# Nanobody design against a DnaA N-terminal domain-containing protein

The target is a DnaA N-terminal domain-containing protein from unclassified Acidobacteriota.

Target sequence: MPAAPLYAILNSEAGGAEPSNRAMTIWDQVLDALRPKMPAEDFRRWFGATAHASDSGDQITVWVPTESIRRHIVLHYGDAIDRALAALGRQNTLVRLIVGGGDEDDEEE

Starting nanobody, numbered sequentially along the chain: QVQLQESGGGLVQAGDSLRLSCAASGRSISRYLMGWFRQAPGKEREFVAASGGETYYSDSVKGRFTISRNNAKNTVYLQMNSLKPEDTAVYYCVAIDVNDDDDEDFTWLKFYWGQGTQVTVSS

Backbone model:
Amino acid sequence: MPAAPLYAILNSEAGGAEPSNRAMTIWDQVLDALRPKMPAEDFRRWFGATAHASDSGDQITVWVPTESIRRHIVLHYGDAIDRALAALGRQNTLVRLIVGGGDEDDEEE
Amino acid sequence: QVQLQESGGGLVQAGDSLRLSCAASGRSISRYLMGWFRQAPGKEREFVAASGGETYYSDSVKGRFTISRNNAKNTVYLQMNSLKPEDTAVYYCVAIDVNDDDDEDFTWLKFYWGQGTQVTVSS
């Protein structure tokens, strides 16, 4: 028995409220702008494992899984990301890509 | 600001070689991740090659194209061998301004583009 998506239930208030952009990060919005510009396989390959880390207003930080993916994103999509940020009113925001993130699940003992 | 001027494009036959040059002024190319992109009619600009600490090539040009630089002349080159009709495009030099000396975090500040040079490969 499929359950309704939780966000749909929480947002079922009558009254004509416009759909809200709750829970969307700036990175989500950038990714939405990029998605129609490439095949779905390429989007998943290069961006599917990226994750928003923080947004200070001057800088957004994004985790990427490897240095190879980081370099590919910069080389192939850095200009497109800058254009997406400009369209979102964030033309002065820098993007920081961090490989590996924080605490890894290294085996202990 | 770095300014980039490409040269060396032209009309060639399939199988020929061509060398593109990109002369930079205003800043040393040693500060940038230097590269080449191309745009065929009706397509998005696509990555071709880049030179920084390592060199990268797109799969479509690997083995046929070689990027190199001459820091003394502030110039980057793209040697294109075994050209094919699908290599026909406007080729753009790019300088990617990355975060200065913070090697743990990779941040790009801006892409600087040349004006492009046309390469046409007839069959």
């Amino acid at each position: 028995m499929p359950a309704a998506p939780l966000y749909a239930i929480l947002n079922s208030e009558a009254g004509g409220a416009e759909p809200s952009n709750r829970a969307m990060t700036i990175w989500d919005q950038v990714l939405d702008a990029l998605r129609p510009k490439m095949p779905a396989e390429d989007f998943r390959r290069w961006f599917g494992a990226t994750a928003h880390a923080s947004d200070s207003g001057d800088q957004i930080t994004v985790w990427v899984p490897t240095e190879s993916i980081r370099r590919h994103i910069v080389l192939h999509y850095g200009d497109a990301i800058d254009r997406a940020l400009a369209a979102l009113g964030r033309q002065n925001t820098l993007v920081r890509l961090i490989v590996g993130g924080g605490d890894e699940d290294d085996e202990e003992e | 600001q770095v300014q980039l001027q490409e040269s060396g494009g032209g009309l060639v036959q399939a199988g020929d070689s061509l060398r593109l040059s990109c002369a930079a002024s205003g800043r040393s190319i040693s500060r940038y991740l230097m590269g080449w992109f191309r745009q065929a009619p009706g397509k998005e600009r696509e990555f071709v090659a880049a030179s920084g600490g390592e060199t990268y090539y797109s799969d479509s040009v690997k083995g046929r194209f070689t990027i190199s630089r001459n820091n003394a002349k502030n110039t980057v080159y793209l040697q294109m061998n075994s050209l094919k009709p699908e290599d026909t495009a406007v080729y753009y030099c790019v300088a990617i301004d990355v975060n200065d000396d913070d090697d743990e975090d990779f941040t790009w500040l801006k892409f600087y583009w040349g004006q492009g040079t046309q390469v046409t490969v007839s069959s």

All structures and binding changes described here are computed predictions, not experimental observations.

## The target helix around Val74 and Leu75

The first mutant combined Tyr56Asn in the binder's CDR2 with Asp105Thr and Phe111Arg in CDR3, and predicted affinity fell. In the starting design, Tyr56 hydrogen-bonded to target Arg71 and lay against it and Leu75, Asp105 formed a salt bridge with target Arg96, and Phe111 covered target Val74, Gly78 and Asp79. The mutant could not be placed reliably, and no single replacement can be blamed.

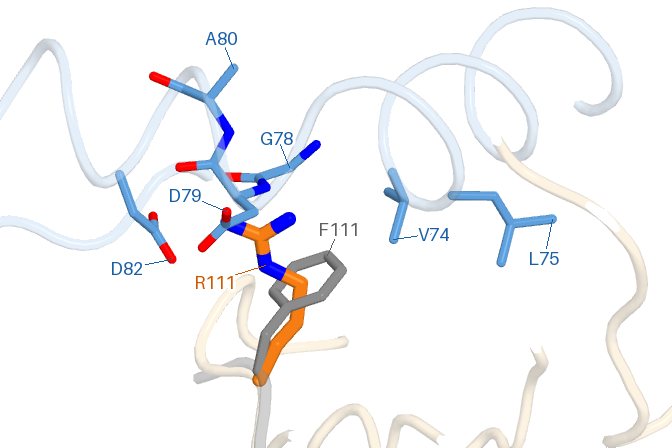
Phe111Arg overlaid on the earlier pose near target Val74, Gly78 and Asp79, with the old side chain gray, the new one orange and target residues blue. Only one of the repeated predictions is pictured each time, with dashes for its possible hydrogen bonds; the text counts only contacts that most of the models share.

Phe111His alone sharply reduced predicted binding. No dependable binding mode emerged to replace the ring's contacts with target Val74, Gly78 and Asp79. Glycine leaves a flat patch on a helix, and the smaller, more polar histidine probably covered it less well.

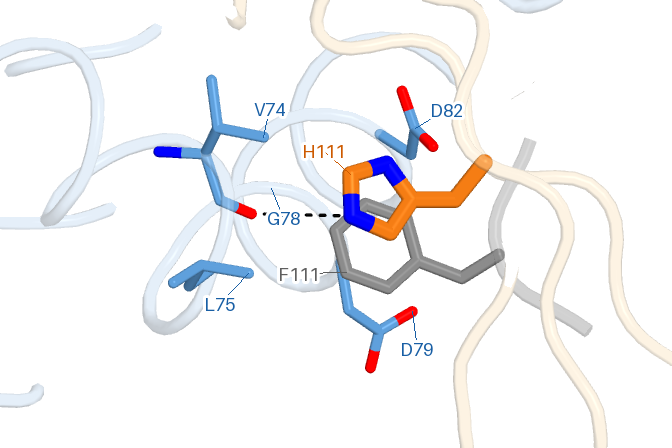
Phe111His beside target Val74, Gly78 and Asp79.

With Tyr56Gln, Ile96Leu and Phe106Gln together, predicted affinity fell steeply. Besides the CDR2 ring on target Arg71 and Leu75, this removed a CDR3 ring that had rested on target Arg70 and Val74; binder Ile96 had only grazed the helix. Losing aromatic surface is a plausible cause, but the new placement was too uncertain to tell.

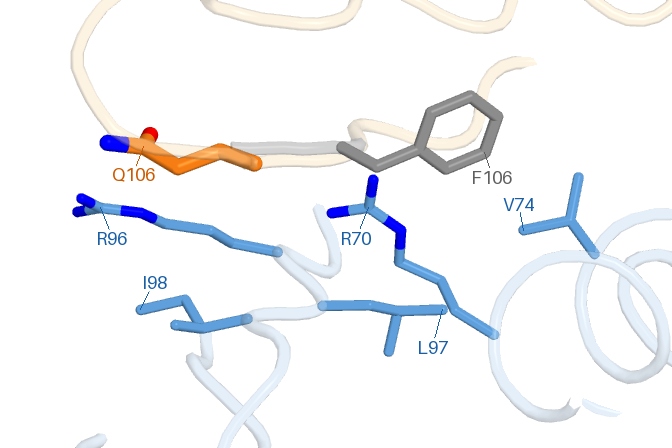
Phe106Gln near target Arg70, Val74 and Arg96.

Phe111Tyr improved predicted binding. The ring stayed over target Gly78 and, in place of packing against Val74 and Asp79, hydrogen-bonded to the Val74 backbone. Tyrosine seemed to suit this patch by keeping a broad ring while adding a polar anchor. Binder Lys110 also gained contact with target Leu94, while binder Leu33 lost its contact with target Leu75. This became the best design so far, and Tyr111 was carried forward.

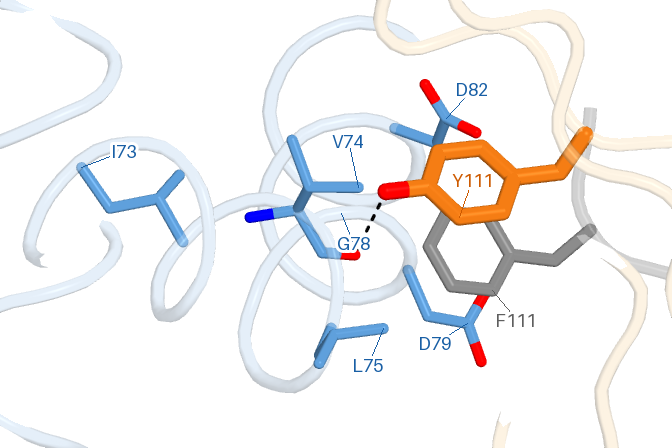
Phe111Tyr beside target Val74 and Gly78.

## The target strand and the neighbouring helix

Predicted affinity dropped a long way with Thr107Gln. In the Tyr111 design, this CDR3 threonine hydrogen-bonded to and packed against target Arg70, while its backbone paired with Leu97 in the target strand. Glutamine gave no trustworthy complex. Threonine's short, branched side chain favours an extended backbone, which may have supported that pairing.

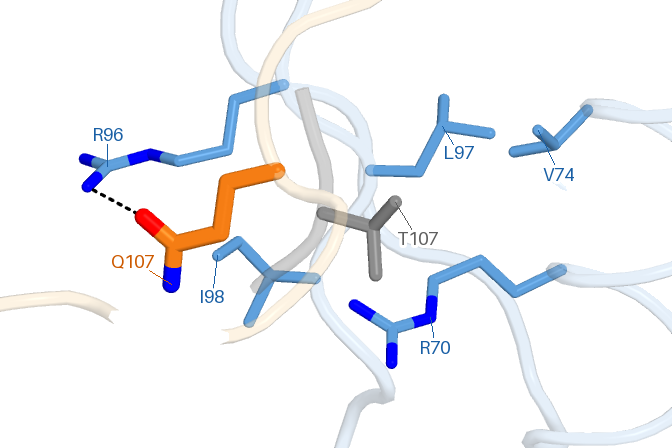
Thr107Gln near target Arg70 and Leu97.

Ile96Leu, this time alone, reduced predicted binding. In the best design so far, isoleucine at this CDR3 position sat against target Val74, whereas leucine scarcely reached it. The two have the same size and similar hydrophobicity, so the position of the branch probably mattered.

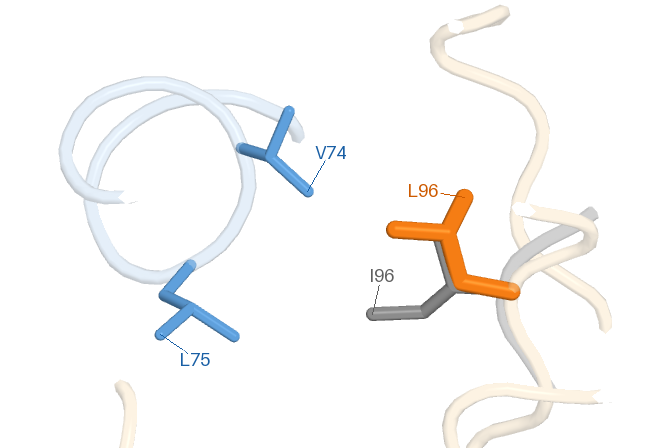
Ile96Leu facing target Val74 and Leu75.

Tyr56Ala also lowered predicted affinity. The tyrosine's hydrogen bond to target Arg71 and its packing on Arg71 and Leu75 gave way to a faint touch on Leu75. Binder Leu33 picked up contact with that leucine and the backbone of binder Glu54 bonded to the arginine, but these apparently did not make up for the ring.

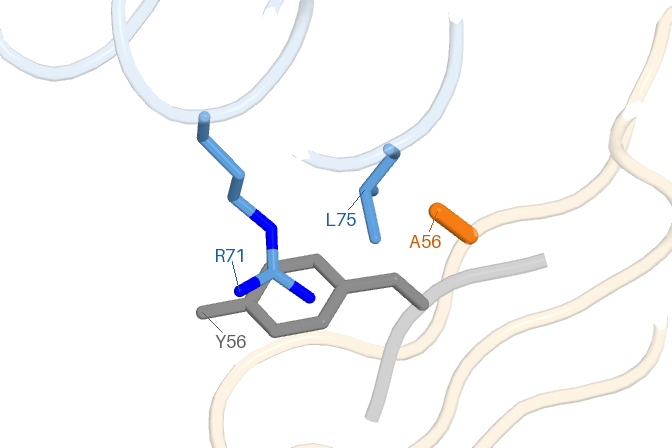
Tyr56Ala beside target Arg71 and Leu75.

Leu109Ser caused a large fall in predicted affinity. This CDR3 leucine had nestled among target Val74, Ile81, Val95 and Leu97, between helix and strand, with its backbone bonded to Val95. In the starting model binder Trp108 had occupied that hydrophobic pocket, so the loop sat differently in the Tyr111 design. Serine is probably too small and polar to fill the pocket, and the mutant found no convincing position on the target.

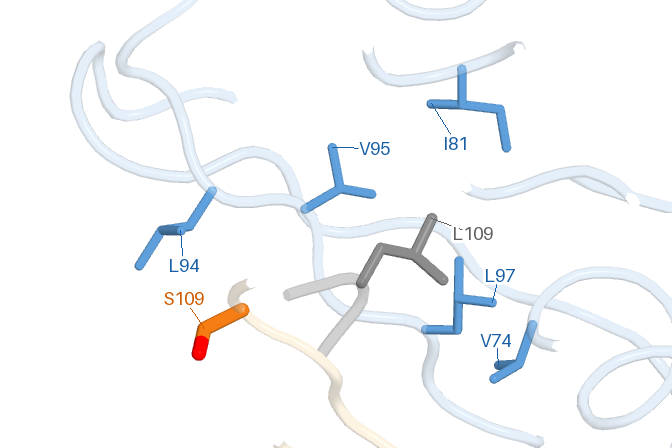
Leu109Ser overlaid on the earlier pose among target Val74, Ile81, Val95 and Leu97.

Predicted binding was greatly reduced by Trp108Arg. In the best design so far, the tryptophan spread across target Gln59, Leu94, Val95 and Arg96; arginine kept only the Leu94 contact. A positive charge near target Arg96 was probably a poor substitute for a flat ring. Binder Arg45 also ended up close to target Arg83, a potentially repulsive pairing.

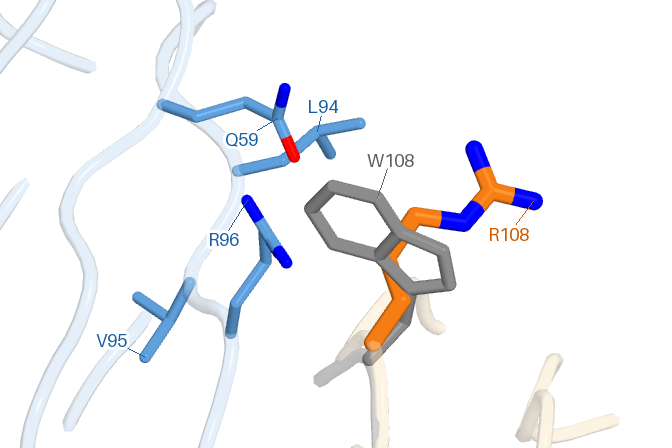
Trp108Arg near target Gln59, Leu94, Val95 and Arg96.

Combining Tyr56Arg, Asp105Ala and Phe106Asp made predicted affinity fall heavily. Binder Asp105 had been forming a salt bridge and a backbone hydrogen bond with target Arg70, and binder Phe106 had been lying on target Arg96 and Ile98. The mutant gave up that charge pair and ring, and put an arginine where Tyr56 had met target Arg71. Any of these could have contributed, and no reliable structure was obtained.

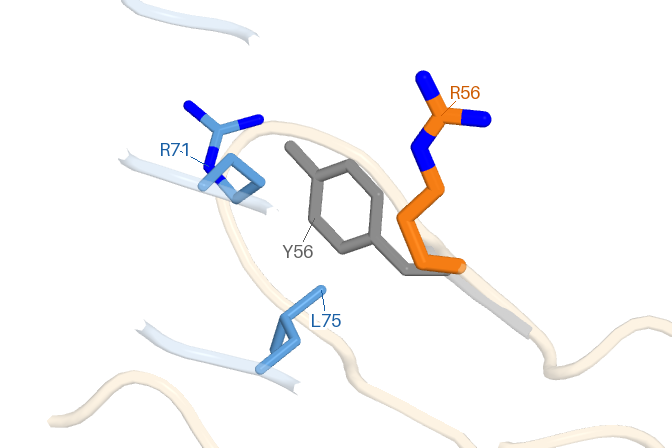
Tyr56Arg overlaid on the earlier pose beside target Arg71 and Leu75.

Thr107His left predicted binding much reduced. Yet histidine kept the threonine's hydrogen bond and packing with target Arg70, as well as the backbone pairing with target Leu97, so the contacts did not explain the loss. Together with the glutamine result, it suggested a preference for a compact, branched residue.

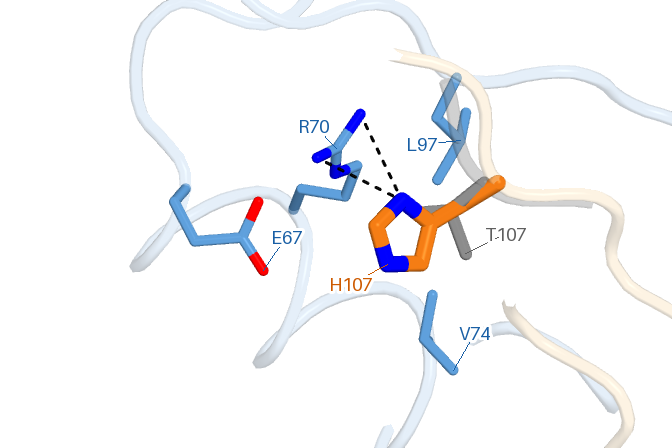
Thr107His near target Arg70, Val74 and Leu97.

The mutant carrying Asp105Met, Trp108Val and Tyr111Thr showed a steep fall in predicted affinity. It removed the charge facing target Arg70, the ring on the target strand and the ring over target Gly78. Its placement was uncertain, and the effects could not be separated.

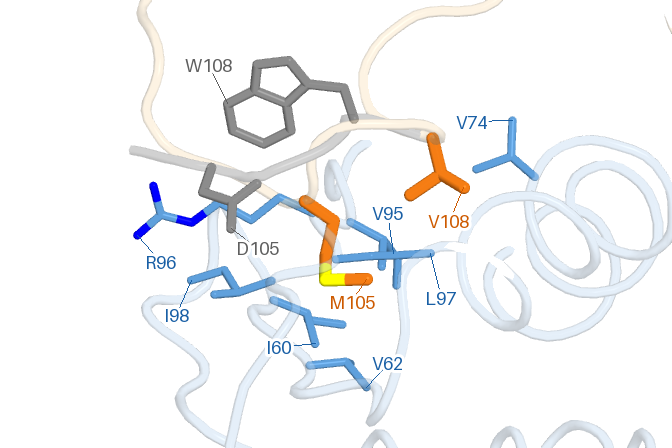
Asp105Met and Trp108Val overlaid on the earlier pose near target Val95, Arg96, Leu97 and Ile98.

Ala50Met, Ile96Trp and Leu109Met together strongly reduced predicted binding. Binder Ala50, in CDR2, had just brushed target Leu75, binder Ile96 had met target Val74, and binder Leu109 had filled the pocket. All the replacements were hydrophobic, yet no credible complex formed, perhaps because of added bulk or altered shape.

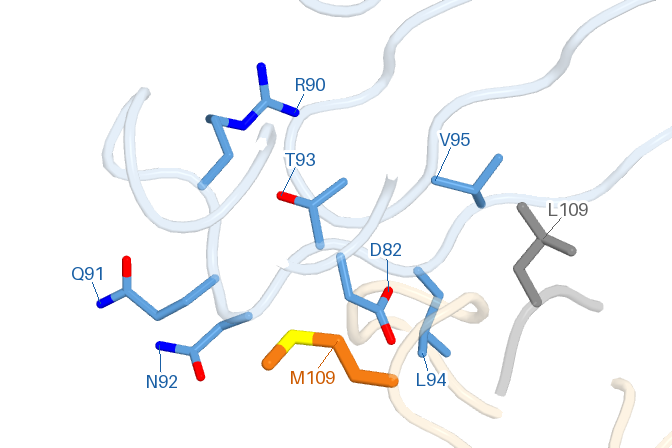
Leu109Met overlaid on the earlier pose near target Asp82, Leu94 and Val95.

With Ala50Phe alone, predicted affinity again fell sharply. Alanine's light contact with target Leu75 might have suggested space to fill, but the phenylalanine mutant had no well-defined binding position. Crowding against the helix or within the nanobody would fit both this result and the combination containing Met50.

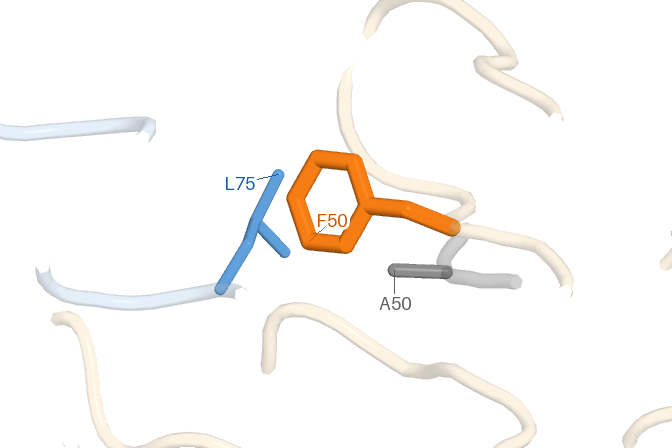
Ala50Phe beside target Leu75.

## CDR3 around target Arg70, Arg71 and Arg96

Val98Asp raised predicted affinity. This CDR3 valine had made no lasting contact with the target, whereas aspartate formed a salt bridge with target Arg71, and binder Leu33 also came to rest against that arginine. The gain probably came from giving an exposed positive charge a partner without sacrificing an existing contact. Asp98 joined Tyr111 in the best design so far.

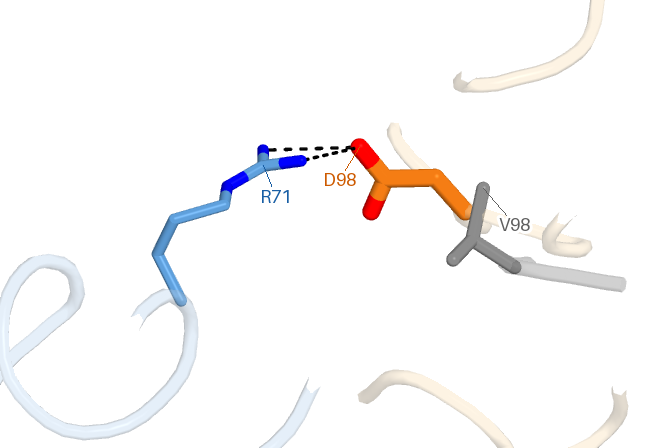
Val98Asp beside target Arg71.

Predicted binding was severely reduced by Asp105Gly. The aspartate had formed a salt bridge with target Arg70, and its backbone had bonded to both Arg70 and Val99; glycine held no stable contact. The loss spread to binder Thr107, which gave up its hydrogen bonds to target Arg70 and Leu97. In the shifted complex, binder Leu33 moved from target Arg71 to Leu75, and binder Arg45 approached the like-charged target Arg83. Glycine's flexibility may have loosened the whole segment.

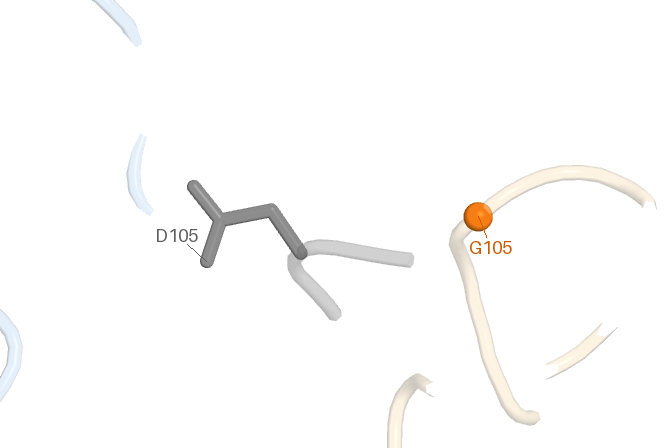
Asp105Gly with the old binder overlaid on the new pose, where no target residue is near enough to be drawn.

Phe106Met brought a large drop in predicted affinity. The phenylalanine had lain across target Arg96 and Ile98, but methionine made only glancing contact with Arg96. The backbone of binder Asp105 lost its bond to target Arg70, and binder Thr107 again lost its bonds to Arg70 and Leu97. A new salt bridge from binder Asp98 to target Arg70 did not compensate. A flat ring here seemed to help hold the loop against the strand.

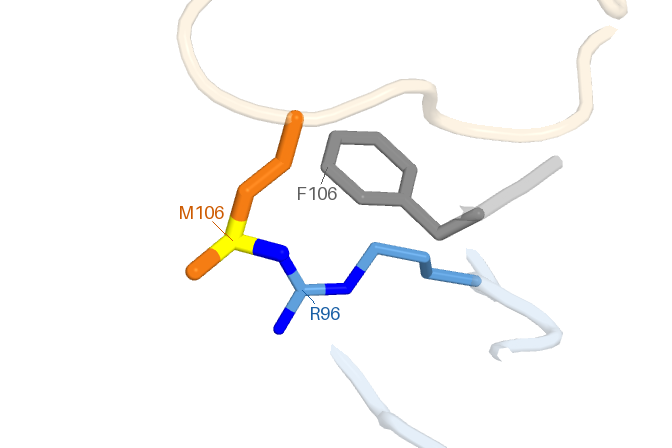
Phe106Met near target Arg96, with the old binder overlaid on the new pose.

With Asp105Thr, Phe106Tyr and Trp108Tyr together, predicted affinity rose. Binder Thr105 gave up the salt bridge but kept the backbone bonds to target Arg70 and Val99, so a negative charge was not essential in this setting. Binder Tyr106 still lay on target Arg96 and Ile98, and binder Tyr108 retained Leu94 and Arg96 while losing Gln59 and Val95. Binder Tyr56 regained its hydrogen bond to target Arg71, and binder Thr107 now packed against target Val74. Preserving the rings and backbone pairing probably mattered, but the gain cannot be assigned to any one replacement. All three were kept.

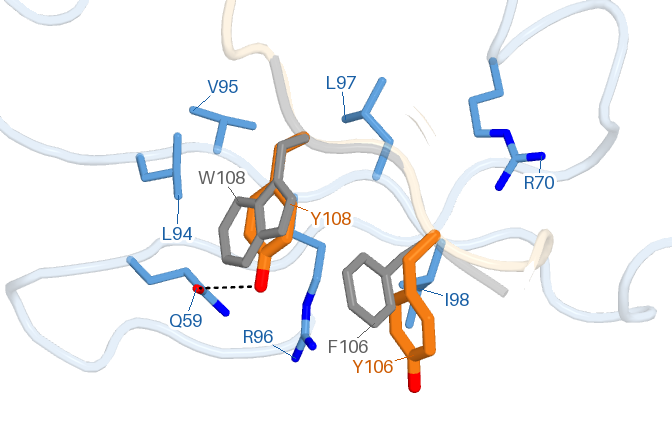
Phe106Tyr and Trp108Tyr near target Leu94, Arg96 and Ile98.

## The interface as a whole

The best design overall carried Val98Asp, Asp105Thr, Phe106Tyr, Trp108Tyr and Phe111Tyr, all in CDR3. Its predicted binding was greatly improved over the starting nanobody, and its interface was modelled with confidence.

Final sequence: QVQLQESGGGLVQAGDSLRLSCAASGRSISRYLMGWFRQAPGKEREFVAASGGETYYSDSVKGRFTISRNNAKNTVYLQMNSLKPEDTAVYYCVAIDDNDDDDETYTYLKYYWGQGTQVTVSS

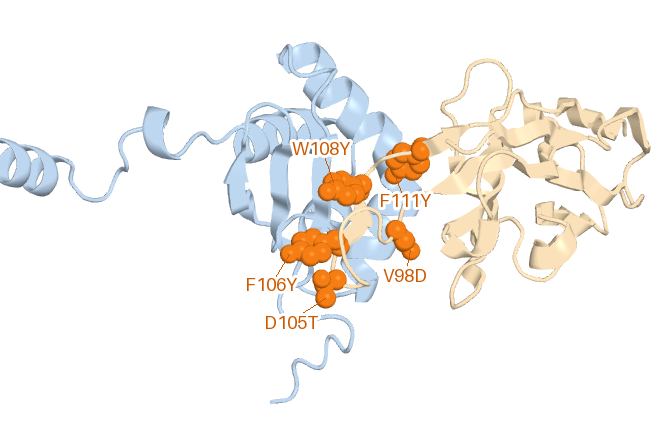
The final complex, with the target pale blue, the binder pale orange and the side chains that differ from the start shown as orange spheres.

The predictions favor a CDR3 that runs along the target strand, with the backbones of binder residues 105, 107 and 109 paired to target Val99, Leu97 and Val95. Threonine suited binder position 107, and either threonine or aspartate served at 105. Positions 106 and 108 did best with aromatic rings flanking target Arg96, and position 109 with a leucine in the pocket formed by target Val74, Ile81, Val95 and Leu97.

On the target helix, the predictions favor binder Tyr111 over Gly78, binder Ile96 against Val74, and binder Tyr56 across Arg71 and Leu75, with an aspartate at binder position 98 to pair with Arg71. The framework also took part in the final model, although no mutant tested it: binder Phe37 and Phe47 met target Leu75, while binder Glu44 and Arg45 formed salt bridges with target Arg83 and Asp79, respectively.

The predictions argue against trading the interface rings for small, flexible or charged side chains. They also disfavor glycine at binder position 105, larger residues at 50 or 107, and a small polar residue at 109. Even swaps that kept hydrophobic character, such as Ile96Leu and Phe106Met, lowered predicted affinity, so shape appears to matter as much as chemical class.